Fitting a nanobody to a bacterial anti-sigma factor antagonist

A site that mixes hydrocarbon with charge poses a double problem: a binder gains by shielding nonpolar side chains from water, but pays for every polar group it buries without a partner. The site considered here, on a bacterial anti-sigma factor antagonist, is such a mixture, with aromatic and aliphatic residues lying among acids and amides on loops and helices.

The target sequence is MRPIVRVEGNVGTMMLIGQFDFNLHKDFRQASQELLDNAAVQEIRVDFDQVPFLDSSALGMLLLLKERAASQKKSMVLVNCHEAVLQVFEIACFNKMFTIRPAG

The starting nanobody (VHH) is EVQLLESGGGEVQPGGSLRLSCAASGFTFSSAAMSWYRQAPGKQREWVSTIFRGGKTLYAESVKGRFTISRDNAKNTLYLQMSSLRAEDTAVYYCAKFNLLFSSDSSENFSWGQGTLVTVKP

Predicted starting complex, target first:
């Protein structure tokens, strides 16, 4: 399922839908570029509310977006993460590299 | 020694209903996120639904409003209530438990049942 991109003020949100693995790579890259190209966006939020789990290829995609965002002085936040996603992030030590907000 | 055993599959007419069950053992069921996947002939296995330990549910867009995932922690059983079935729902349905491994092959991050066949007649 293609991510949904929404911009409100200086915050651009990418809503991921379903399994976040390598099969999402093209659509994730396209959504990332849309947010990076928007000069009004200062904070990129990746929304995991509809993501049941992710794998190590997804971690690489997030790290790449972080590098691209940092080169443009944009911040990045991972939001609405459920228990399986949070567990993967903890194993990968993502809490040391990203601001992570659990789901609800 | 995680064991997942699906049942409840069968043949139905379009618009019909089925209830799938998955009997689980070998882990603390009430603490696990549990999922249903399906695989149609010649297609990749696709995610259908997940229920988290706290009871929150997620659904693939193709089944939202027609399928309901639930769990009975006292019986260590995962359910999928399917209604308004369509020909495109024909598949082998798999029960899955997330294993806290992380591999680039996401199927290796789950324990899988053997599956139960659902056939929706044309």
């Amino acid at each position: 399922m293609r991510p949904i991109v929404r911009v409100e003020g200086n915050v651009g949100t990418m809503m991921l839908i379903g399994q976040f693995d390598f099969n999402l790579h093209k659509d994730f890259r396209q959504a990332s570029q849309e947010l990076l190209d928007n000069a009004a966006v200062q904070e990129i939020r990746v929304d995991f509310d509809q993501v049941p789990f992710l794998d190590s290829s997804a971690l690489g995609m997030l790290l790449l977006l972080k590098e691209r965002a940092a080169s443009q002085k944009k911040s990045m936040v991972l939001v609405n993460c459920h228990e399986a996603v949070l567990q993967v992030f903890e194993i990968a030590c993502f809490n040391k590299m990203f601001t992570i907000r659990p789901a609800g | 020694e995680v064991q997942l055993l699906e049942s409840g599959g069968g043949e139905v007419q379009p618009g019909g209903s089925l209830r799938l069950s998955c009997a689980a053992s070998g882990f603390t069921f009430s603490s696990a996120a549990m999922s249903w996947y399906r695989q149609a002939p010649g297609k990749q296995r696709e995610w259908v639904s997940t229920i988290f330990r706290g009871g929150k549910t997620l659904y693939a867009e193709s089944v939202k409003g027609r399928f309901t995932i639930s769990r009975d922690n006292a019986k260590n059983t995962l359910y999928l209530q399917m209604s308004s079935l369509r020909a495109e729902d024909t598949a082998v349905y798999y029960c899955a438990k997330f294993n806290l491994l992380f591999s680039s092959d996401s199927s290796e991050n789950f324990s899988w049942g053997q599956g139960t066949l659902v056939t929706v007649k044309p």

Numbering runs sequentially along each chain and follows no antibody scheme. All structures and outcomes are computed, each effect being judged from a predicted interface with no laboratory measurement. Every design is built on the best one so far, called the parent, and compared with it.

The first design combines F52→W + L58→F + F98→I. In the binder's CDR2, F52 rests against target H82 and E83 and L58 against target Q50 and P52, while F98 of CDR3 meets target A84 and V88. The combination is computed to be strongly unfavorable. No reliable binding mode emerges, so crowding by the larger rings cannot be told apart from loss of the ring at 98.

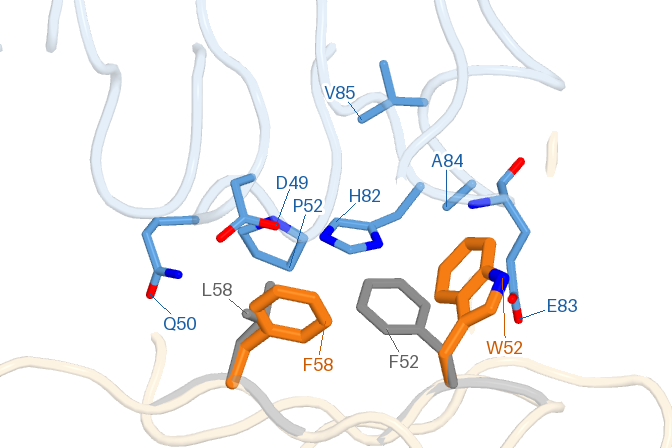
F52→W + L58→F are overlaid on the parent's pose near target Q50, P52, H82 and E83, with old side chains gray, new ones orange and target residues blue. Throughout, dashed lines are the polar contacts of just the one model drawn; a bond that most other predictions lack is treated as absent in the text.

The replacement L100→D alters a CDR3 leucine that lies against target Q87 and I91. Predicted affinity falls sharply, and the nanobody cannot be placed with confidence. A carboxylate beside the target's isoleucine would probably shed water without compensation.

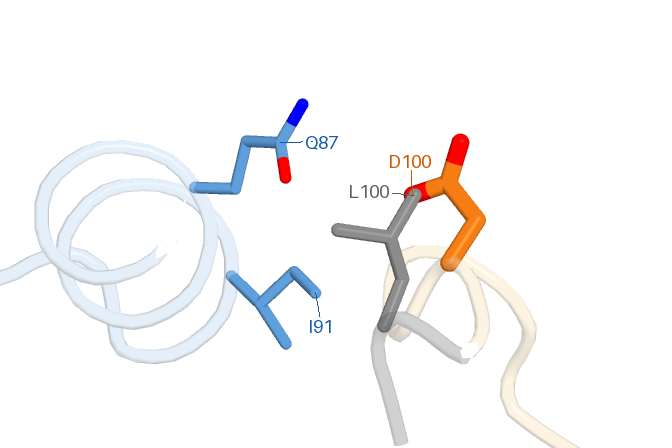
L100→D is overlaid on the parent's pose beside target Q87 and I91.

In F102→L + S106→Y, both replacements fall in CDR3. F102 covers target L59, V88 and I91, while S106 hydrogen-bonds to target Q19 and touches D55. This design is expected to be a much weaker binder. Its geometry is uncertain, and either replacement could be responsible.

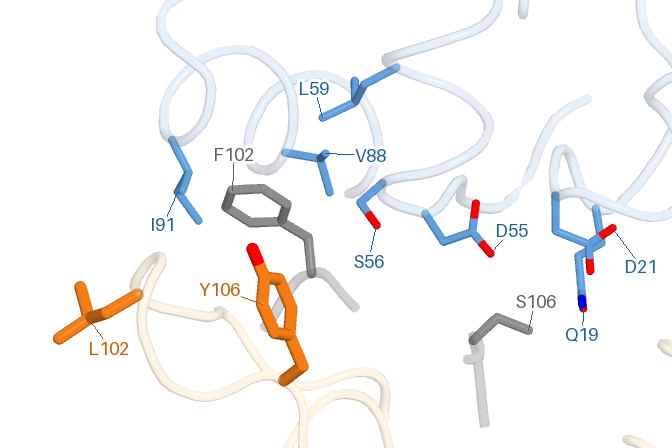
F102→L + S106→Y are shown on the parent's pose with target Q19, D55, L59, V88 and I91.

Taken alone, F102→L removes the ring from the same target patch of L59, V88 and I91. Predicted binding is again far weaker, with no dependable pose. This replacement therefore suffices for a large loss, perhaps because leucine lacks the reach and flat face of an aromatic ring.

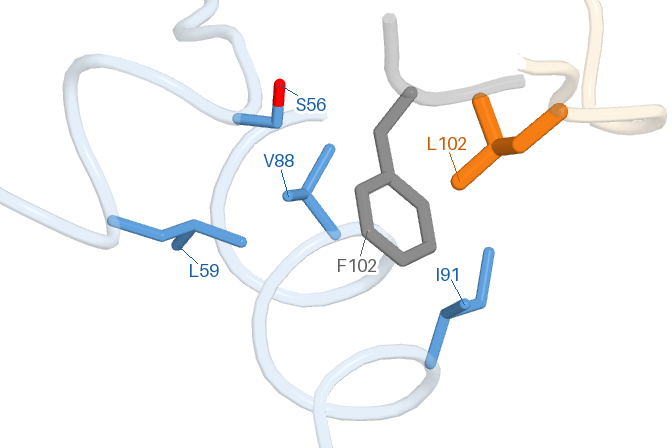
F102→L is shown on the parent's pose among target S56, L59, V88 and I91.

The next design is K56→R + S106→F + F110→E. In the parent, K56 touches target H82, S106 meets target Q19 and D55, and F110 lies on target F53. The set is predicted to be highly deleterious and yields no trustworthy complex. Placing an acid against the target's phenyl ring is a plausible cause, though it is not isolated.

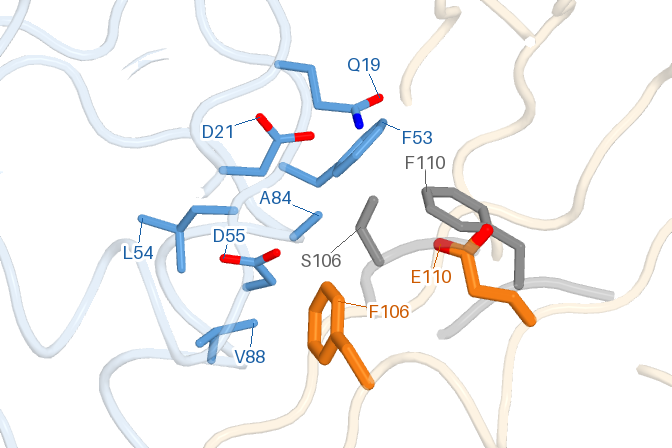
S106→F + F110→E are laid onto the parent's pose near target Q19, F53 and D55.

With F102→Y + S106→G, the ring over target L59, V88 and I91 gains a hydroxyl, and the serine bonded to target Q19 loses its side chain. Predicted affinity falls, and the pose is uncertain. The decline is less severe than with leucine at 102, which may reflect the retained ring.

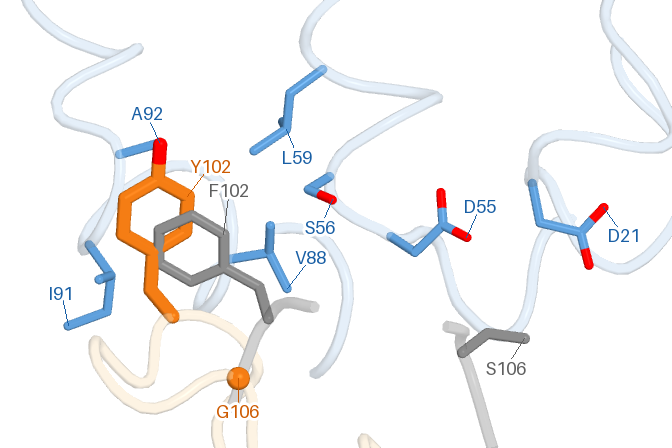
F102→Y + S106→G appear with target D55, S56, L59, V88 and I91.

In CDR2, R53→T shortens an arginine that lies along target E83 and shares a backbone hydrogen bond with it. The replacement is computed to be very unfavorable, leaving no convincing pose. The loss of a long, positive side chain beside an acid is the likely reason.

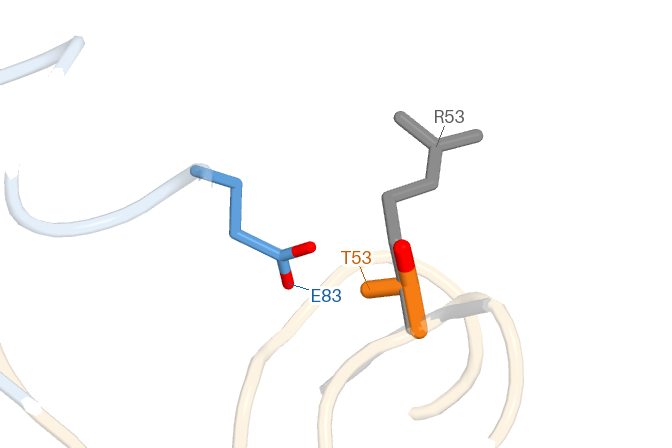
R53→T is overlaid on the parent's pose next to target E83.

R53→Y puts an aromatic ring in place of the same arginine at target E83. Predicted binding is much weaker, and the placement is again unreliable. Since neither a small nor a bulky neutral residue substitutes, arginine's charge probably matters.

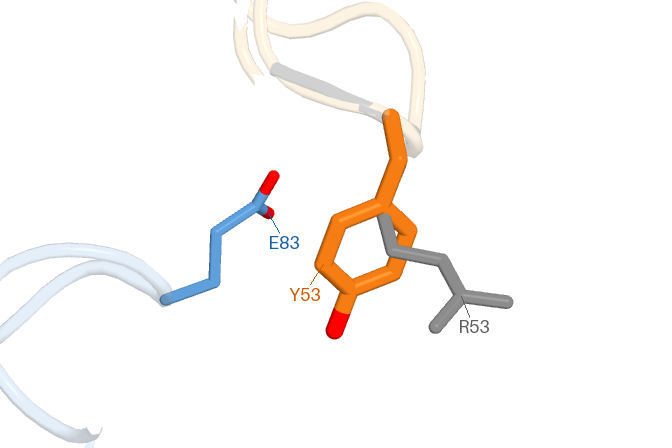
R53→Y is overlaid on the parent's pose next to target E83.

L100→P exchanges the leucine on target Q87 and I91 for a cyclic residue. It is predicted to be beneficial, and this design becomes the parent. Proline only grazes those residues, and binder F98 loses target V88, but binder S103 gains a hydrogen bond between its backbone and that of target S56, and binder S106 reaches target F53. Proline may set CDR3 in a better shape without introducing the charge that aspartate brings.

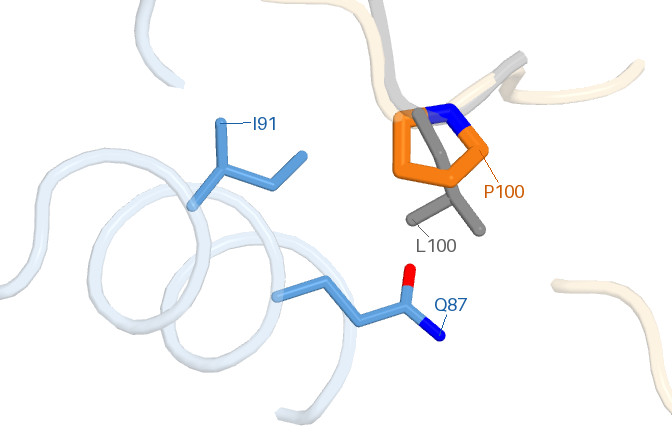
L100→P is shown beside target Q87 and I91.

On this parent, F52→Y + G54→S + S106→L changes the ring against target H82 and E83, a glycine at the fringe of target E83, and the serine on target F53. Predicted affinity rises, and all three replacements are carried forward. Y52 keeps the ring's contacts and hydrogen-bonds to the backbone of target P52, L106 spreads over target Q19, F53 and D55, and S54 remains peripheral. Binder S35 and T50 now meet target F53, with T50 leaving target P52; binder L58 reaches target H82, and binder K56 loses a salt bridge to target D49. The added hydrogen bond and fuller burial of target F53 may both contribute.

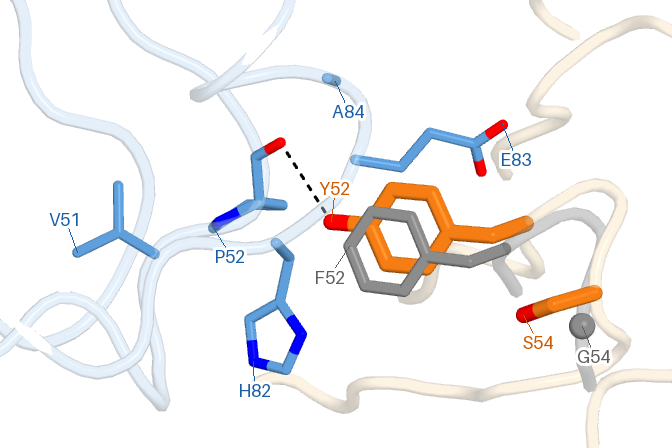
F52→Y + G54→S are shown with target P52, H82 and E83.

S104→P replaces a CDR3 serine joined to target S56 by a backbone hydrogen bond. The change is predicted to be neutral, so the parent stays. Proline merely brushes target D55, S56 and S57, suggesting that the bond is dispensable or that stiffening offsets its loss.

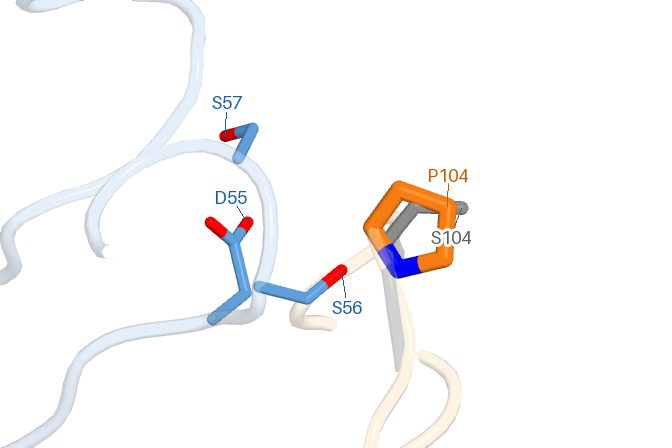
S104→P is shown near target D55, S56 and S57.

The design F102→Y + S104→I alters that serine together with the phenylalanine, which now sits on target S56, L59 and A92. Predicted binding is essentially unchanged, and neither replacement is kept. Y102 retains target S56 and L59 but not A92, while I104 skims target D55 and S56. The side chain at 104 seems to matter little.

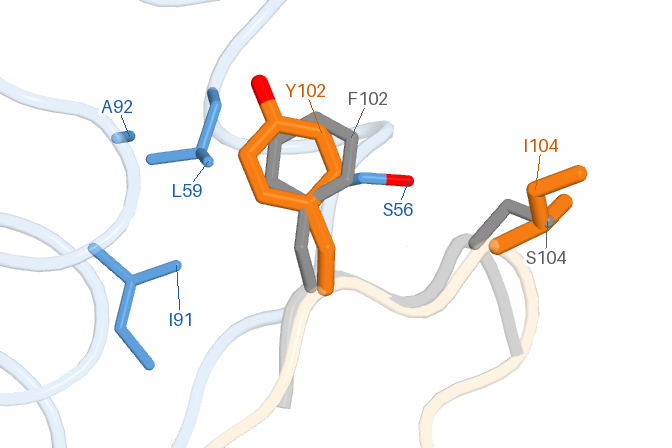
F102→Y + S104→I appear with target S56, L59, I91 and A92.

K56→N + F98→H + S103→L changes the lysine on target H82, the phenylalanine now on target F53 and A84, and the serine bonded to the backbone of target S56. The result is expected to be a far weaker binder, with no well-defined complex. A polar ring may suit that nonpolar spot poorly, or leucine may disturb the backbone pairing; the effects are not separated.

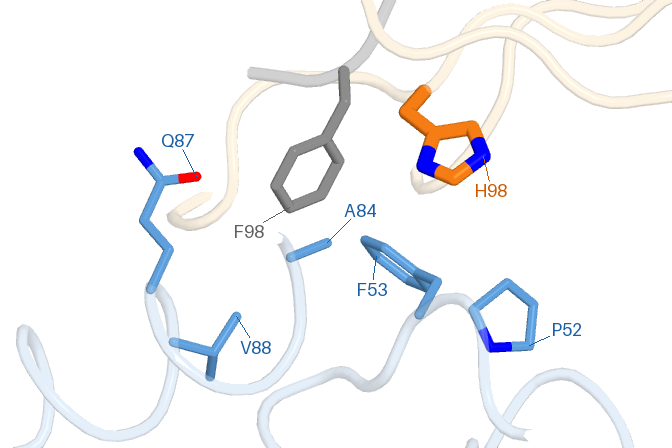
F98→H is shown among target P52, F53, A84, Q87 and V88.

F29→V + F102→Y pairs a CDR1 position that has no persistent target contact with the ring on target S56, L59 and A92. The pair is computed to be favorable and gives the new parent. V29 likewise makes no steady contact, and Y102 touches the same residues as before, so the contacts do not explain the gain. An indirect effect of V29 on loop shape is possible but untested.

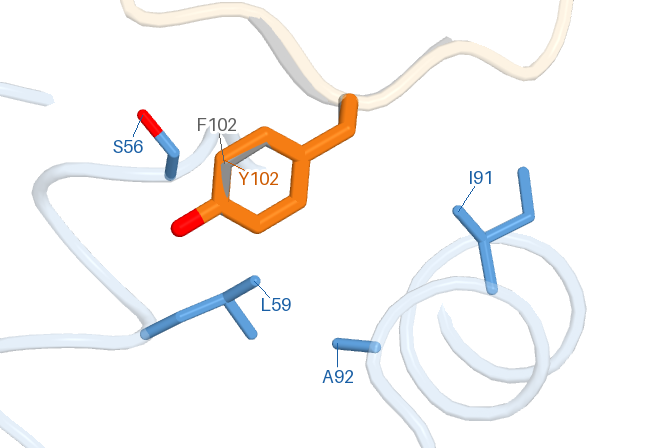
F102→Y is shown with target S56, L59, I91 and A92.

In T50→F + F98→W, both old side chains touch target F53, and F98 also meets target A84. Predicted affinity falls steeply. F50 contacts target P52, F53 and A84, and W98 adds target V88 and a hydrogen bond to target Q87. However, binder S35, Q44 and L58 lose their contacts with target F53, N23 and H82, respectively. The larger rings may wedge the surfaces apart, gaining local contacts at the expense of overall fit.

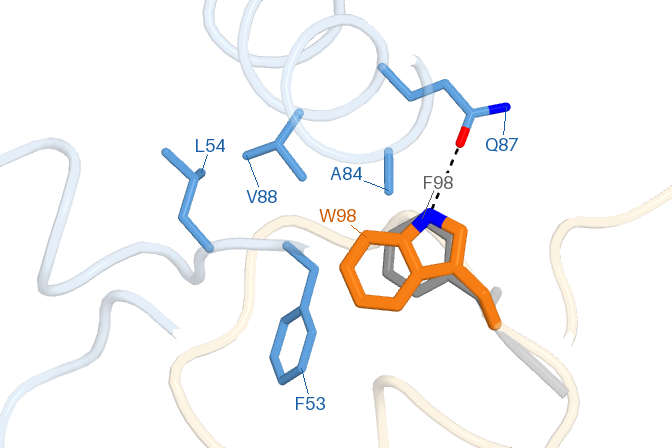
F98→W is shown among target F53, A84, Q87 and V88.

In CDR1, A33→G + S35→R replaces an alanine that scarcely reaches target F53 and E83 and a serine lying against target F53. The pair is predicted to be strongly deleterious, and no credible pose remains. A long, charged arginine probably fits poorly beside that ring, although glycine could also loosen the loop.

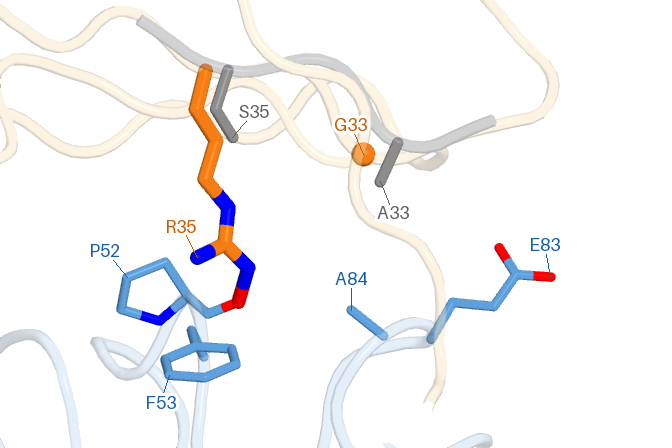
A33→G + S35→R appear with target P52, F53, E83 and A84.

The best design overall carries F29→V + F52→Y + G54→S + L100→P + F102→Y + S106→L. It is expected to be a much stronger binder than the starting nanobody, and its interface is predicted with confidence.

Its sequence is EVQLLESGGGEVQPGGSLRLSCAASGFTVSSAAMSWYRQAPGKQREWVSTIYRSGKTLYAESVKGRFTISRDNAKNTLYLQMSSLRAEDTAVYYCAKFNPLYSSDLSENFSWGQGTLVTVKP

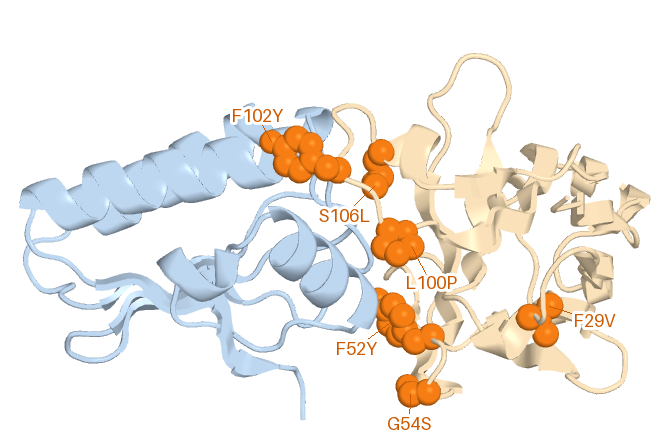
The whole final complex shows the target in pale blue and the binder in pale orange, with side chains that differ from the start as orange spheres.

For this target, the predictions favor enclosing its F53 in uncharged side chains of matched size: small ones at binder positions 35 and 50, phenylalanines at 98 and 110, and leucine at 106. In CDR2 they favor arginine at 53, which forms a salt bridge with target E83 in the final model, and tyrosine at 52, bonded to the backbone of target P52. In CDR3 they favor proline at 100, an aromatic ring at 102 over target L59, and backbone pairing of S103 with target S56, while position 104 is tolerant. Framework residues Y37, Q44 and W47 complete the interface at target Q19, N23 and P52. Single replacements argue against aspartate at binder position 100, leucine at 102 and loss of arginine at 53. Less directly, the combined designs argue against charge at 35 or 110 and larger rings at 50 and 98.